The target is a cupin from Halobacteria.

Target sequence: MRSSTATPASGGRSSPRPEGNEEAVYVLAGSGRLRTPAGELPLEPGDYAALPAGREGAHRVVNDGDDSLRYLVVSTMVTPDVTVYPDSDAVGVFTGAAPGGEGDRPVHGYFPRSAAVDYWTEVATGAEGESEGEGD

Starting minibinder sequence: RLRIRVRMPPLPNPENPRRIRKGSLNLRFFEQDPGDETPEFVAQVPINDEDFDTEYGGSREYELLIELFDEDNPDDPIIQRSIPIRYEN

All structures and binding outcomes here are computational predictions, and none has been measured.

## Trial 1: positions 34, 37 and 81

What do P34H, E37W and R81E do to the starting binder, our first baseline? They rank far worse. Loop residue W37 gives up a salt bridge and backbone pairing with target R13, H34 touches less of target loop N63–D67 than proline did, and strand residue E81 loses a hydrogen bond to target L28. The pose also shifts, making blame hard to assign.

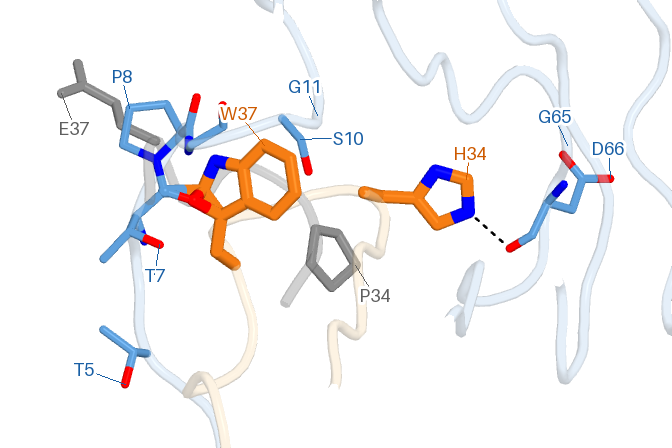
E37W and P34H near target P8–S10 and D66, with the old binder overlaid on the new pose (old side chains gray, new orange, target blue). In every panel, a dashed line is a polar contact in that particular model; a bond that most other predictions lack is treated as absent in the text.

## Trial 2: positions 28, 30 and 37

How do R28Y, F30N and E37D fare? The set is predicted to be deleterious. Binder strand 3 keeps its backbone pairing with target Y71 and V73, but polar N30 no longer covers V73, which Y28 now touches. The shorter D37 loses target R13, so either loss could matter.

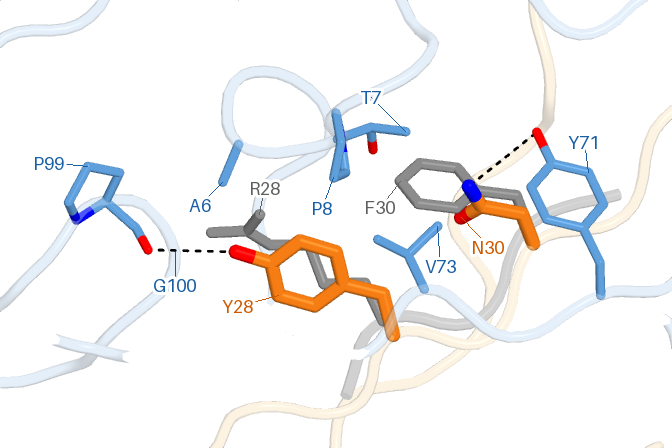
R28Y and F30N beside target Y71 and V73.

## Trial 3: positions 18, 26 and 31

What follows from R18L, N26V and E31D? The design ranks about the same, so the baseline stays. In a shifted pose, L18 moves from target Y48 to a patch including A24 and V74. Binder V26 preserves backbone pairing with target S75, while D31 loses the salt bridge to target R70. Gains and losses may cancel.

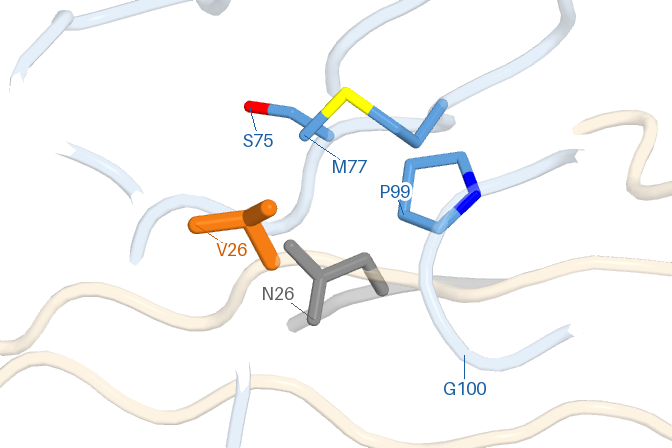
N26V beside target S75 and M77.

## Trial 4: positions 18, 33 and 44

Do R18Q, D33E and Q44V help? No, they rank worse. Binder Q18 only grazes target Y48, where arginine lay against the ring, and this is a plausible cost. Binder E33 retains the hydrogen bond to target S68, and position 44 had little contact to lose.

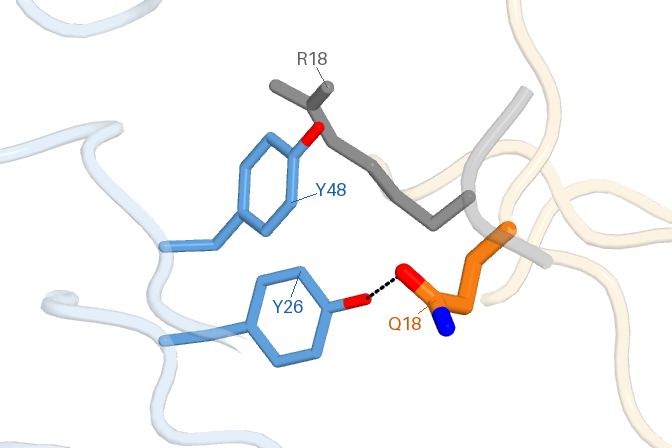
R18Q near target Y26 and Y48.

## Trial 5: positions 26, 37 and 39

What about N26D, E37Y and P39E? Together they are predicted to be strongly deleterious. Binder Y37 exchanges the charge pair with target R13 for contact with G12 and V62. Binder D26 keeps its backbone pairing but places a charge beside hydrophobic target M77, which may also cost something. Binder E39 finds no lasting partner.

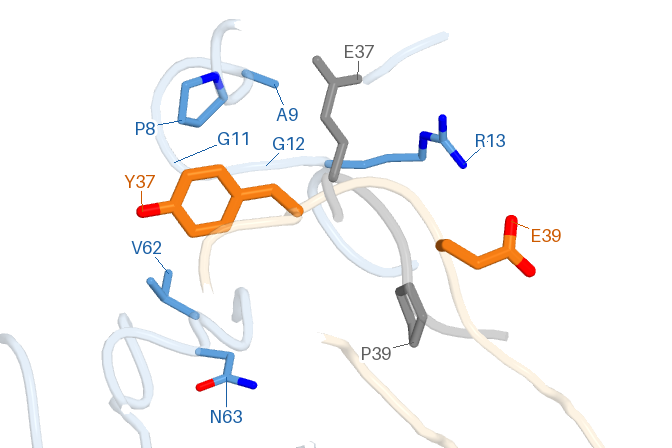
E37Y and P39E near target G12, R13 and V62.

## Trial 6: positions 26, 30 and 46

Where do N26I, F30V and P46M leave the design? They are predicted to be neutral and are not kept. Binder I26 and M46 both rest against target M77, as their predecessors did. The smaller V30 loses target V73, but binder Q32 gains contacts with target V61 and Y71, perhaps compensating.

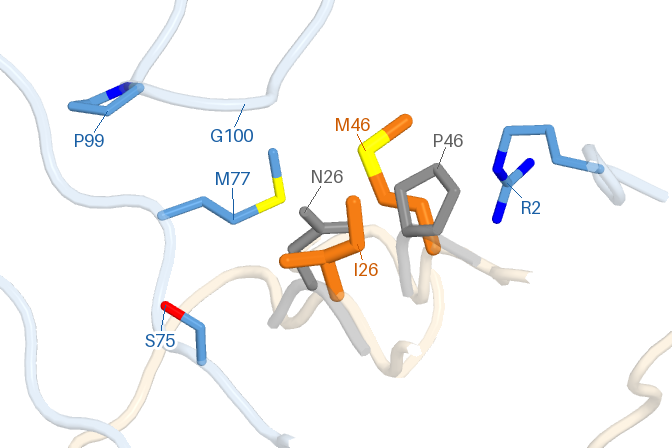
N26I and P46M around target S75 and M77.

## Trial 7: positions 16, 18 and 20

How does the binder respond to N16D, R18I and I20F? It ranks better and becomes the baseline. On strand 2, F20 settles onto target A24 and V74, filling a hydrophobic patch that isoleucine hardly reached. Binder I18 keeps contact with target Y48, and D16 brushes it. The fuller packing is a likely explanation, although no mutation was tested alone.

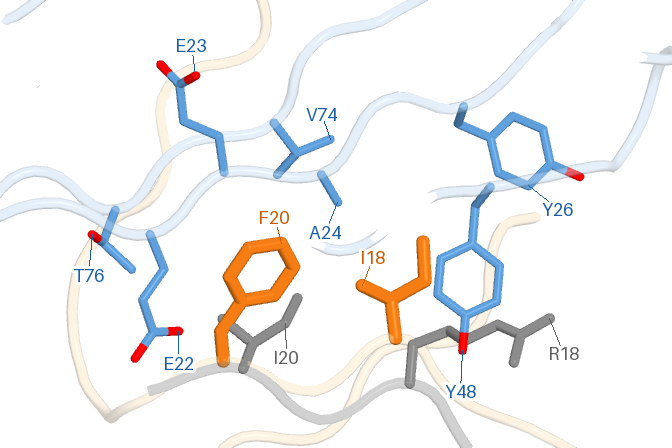
I20F and R18I by target A24, Y48 and V74.

## Trial 8: positions 21, 32 and 41

Can R21A, Q32L and F41Y improve on this baseline? They rank worse. Binder A21 loses a hydrogen bond to the backbone of target G20. Binder L32 keeps its main-chain bonds but, lacking an amide, cannot bond to target V61's backbone. These polar losses may explain the result, since position 41 has no stable target contact.

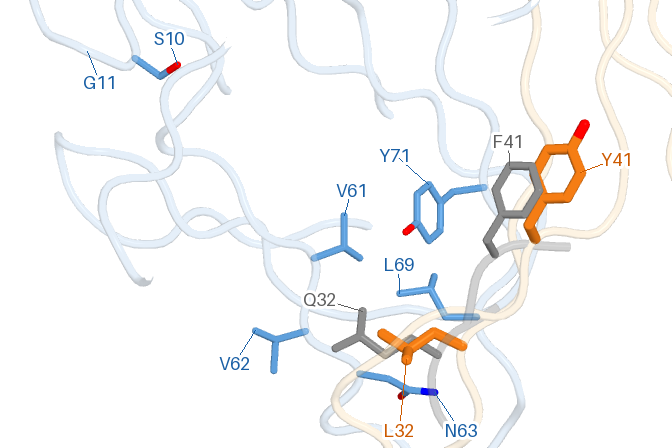
Q32L and F41Y, with target V61, N63 and L69.

## Trial 9: positions 30, 40 and 41

What is the effect of F30L, E40D and F41W? It is predicted to be deleterious. Binder L30 touches target Y71 and V73 just as phenylalanine did, and positions 40 and 41 stay out of steady contact. Binder P46 loses target G100, but the contacts offer no clear explanation.

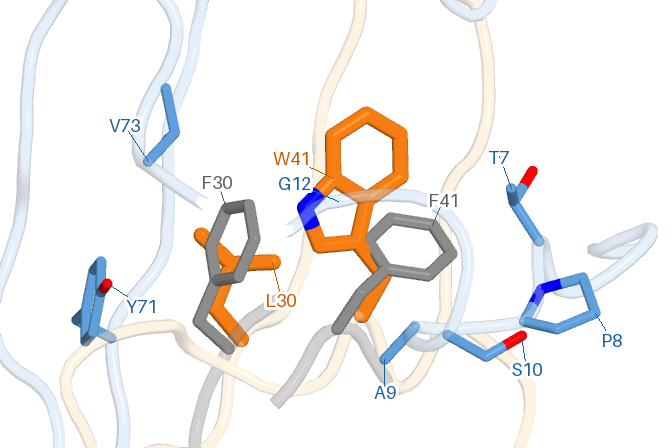
F30L and F41W, with target Y71 and V73.

## Trial 10: positions 28, 35 and 39

How do R28I, G35Q and P39K compare with the baseline? They rank worse. Binder I28 preserves the strand pairing, Q35 adds hydrogen bonds to target D64 and G65, and K39 trades target R13 for S15. Binder R21 loses its bond to target G20, and loop glycines can be costly to replace, but the cause remains uncertain.

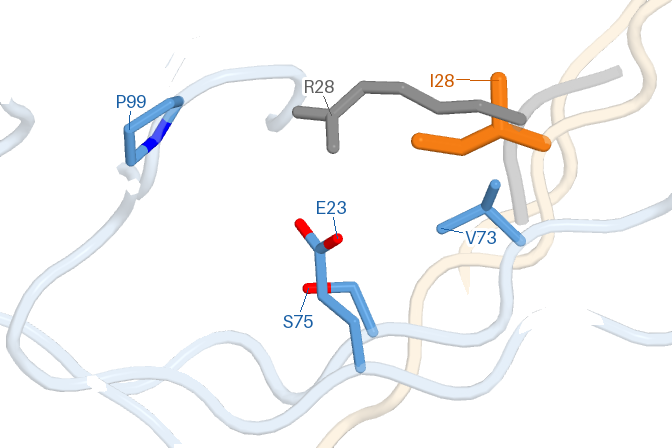
R28I near target E23 and V73.

## Trial 11: positions 33, 38 and 39

What happens with D33T, T38P and P39G? They are predicted to be beneficial, and all join the baseline. The mutated loop actually loses contacts: T33 drops the hydrogen bond to target S68, and positions 38 and 39 leave target R13. Elsewhere, binder D16 gains a hydrogen bond to target Y48, and Q32 packs against target N63. Moving the proline may reshape the loop so that the rest sits better.

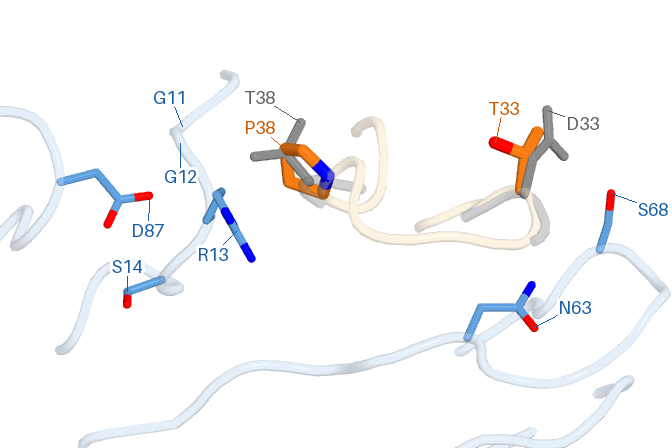
T38P and D33T near target G11–R13, N63 and S68.

## Trial 12: positions 26, 68 and 83

Do the modest changes N26S, L68V and I83L matter? Yes, the design ranks worse. Binder S26 keeps the same contacts, V68 remains marginal, and L83 adds target Y48. However, binder D16, F20 and P46 lose packing against target Y48, A24 and M77, respectively, suggesting an indirect cost.

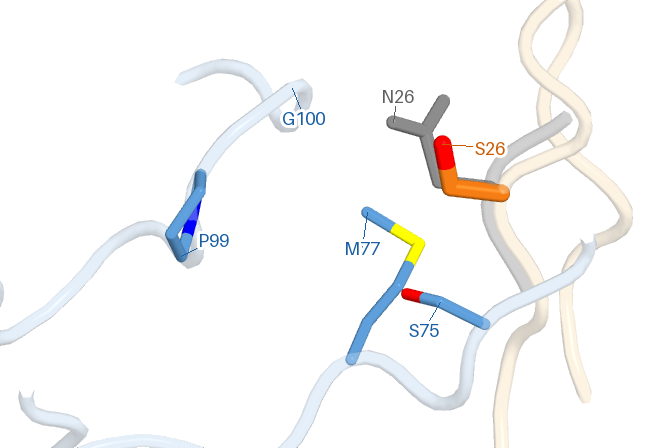
N26S beside target S75 and M77.

## Trial 13: positions 36, 47 and 69

What comes of D36E, I47V and F69I? The combination is predicted to be deleterious. Binder E36 keeps the negative charge yet loses aspartate's salt bridge with target R13, so side-chain length may matter. Positions 47 and 69 have no steady target contact, though smaller residues there could affect the binder's fold.

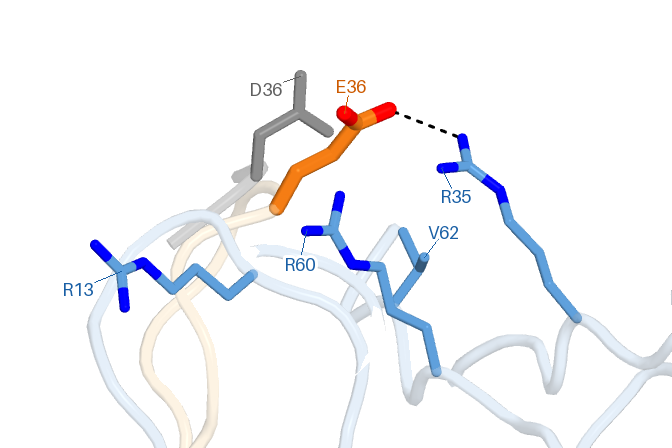
D36E near target R13 and R60.

## Trial 14: positions 6, 24 and 30

How do V6W, S24I and F30R rank? Far worse than the baseline. Binder W6 engages the target's N-terminal tail and I24 retains target M77, but charged R30 loses hydrophobic target V73. Binder F20 also leaves target A24 and V74, and D16 loses its bond to target Y48. Tail contacts seem a poor exchange.

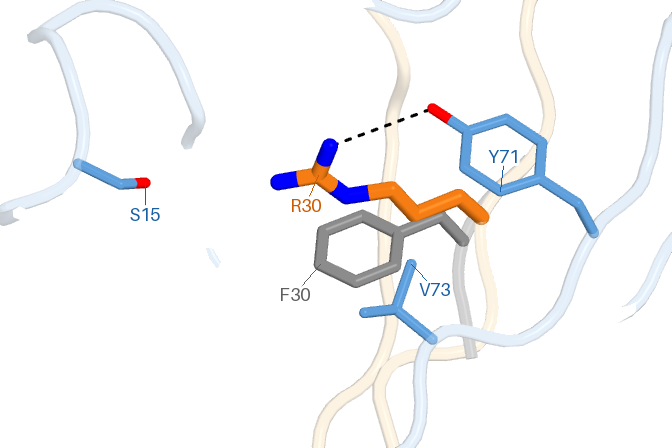
F30R beside target Y71 and V73.

## Trial 15: positions 31, 36 and 64

What do E31W, D36W and L64M bring? A strongly deleterious prediction. The tryptophans remove the salt bridges to target R70 and R13, while binder M64 stays peripheral. The pose shifts and binder D16 loses target Y48. Aromatic bulk appears not to replace these charge pairs.

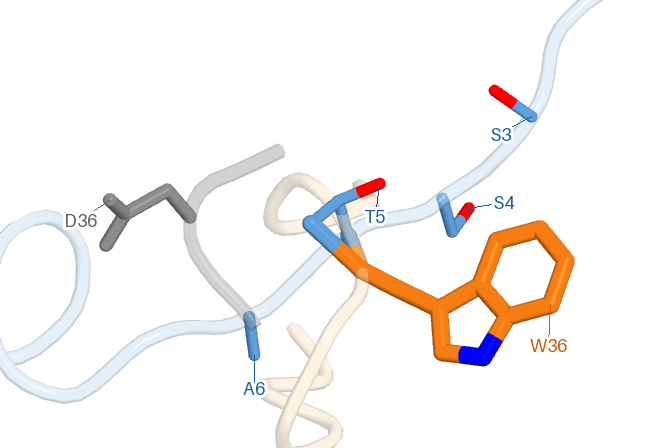
D36W near target S3–A6, with the old binder overlaid on the new pose.

## Trial 16: positions 18, 26 and 41

How does the design take I18V, N26A and F41P? It ranks far worse. The shorter V18 loses target A24, as does binder F20, and binder D16 leaves target Y48. Binder A26 keeps its contacts. Proline at 41 has no stable target contact, but it removes a backbone hydrogen-bond donor and could distort strand 4.

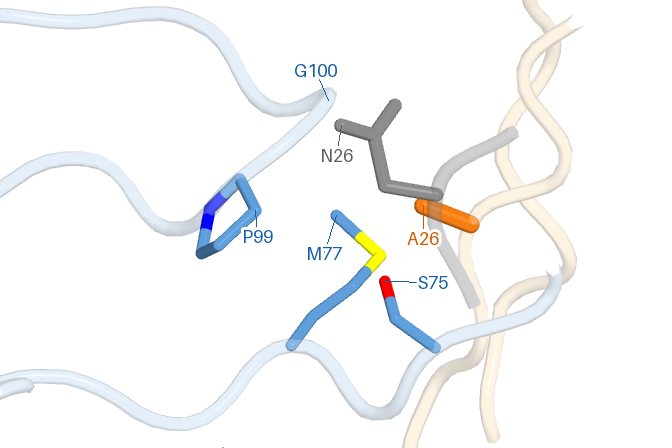
N26A beside target S75 and M77.

## What the predictions favor

The best design comes from trial 11 and ranks far better than the start, with a confidently predicted interface. It carries N16D, R18I, I20F, D33T, T38P and P39G.

Final sequence: RLRIRVRMPPLPNPEDPIRFRKGSLNLRFFEQTPGDEPGEFVAQVPINDEDFDTEYGGSREYELLIELFDEDNPDDPIIQRSIPIRYEN

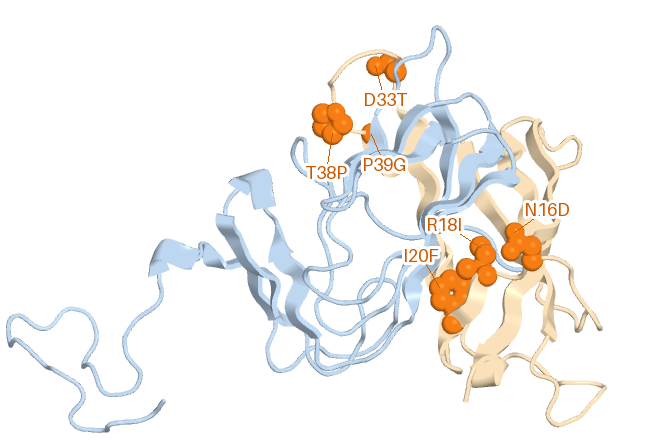
The final complex, with the target pale blue, the binder pale orange and the mutated side chains as orange spheres.

The predictions favor a binder whose residues 24–32 pair backbones with target L69–M77. Hydrophobic binder L25, L27, F29 and F30 cover the target's sheet, including L28 and Y71–V74. Beside them, I18 and F20 fill the patch around target A24, Y48 and V74, while D16 hydrogen-bonds to Y48.

Polar anchors complete the modelled interface: binder E31 and D36 pair with target R70 and R13, and R21, Q32 and R81 bond to target backbone. The binder's loop is favored with T33, P38 and G39, despite their sparse contacts. Binder position 26 appears to tolerate valine or isoleucine.

Since mutations always came in groups, the warnings are tentative. The predictions disfavor polar or charged residues at binder position 30, bulky aromatics in place of the acids at 31, 36 or 37, loss of the amide at 32, and changes that loosen positions 16–20 from the target.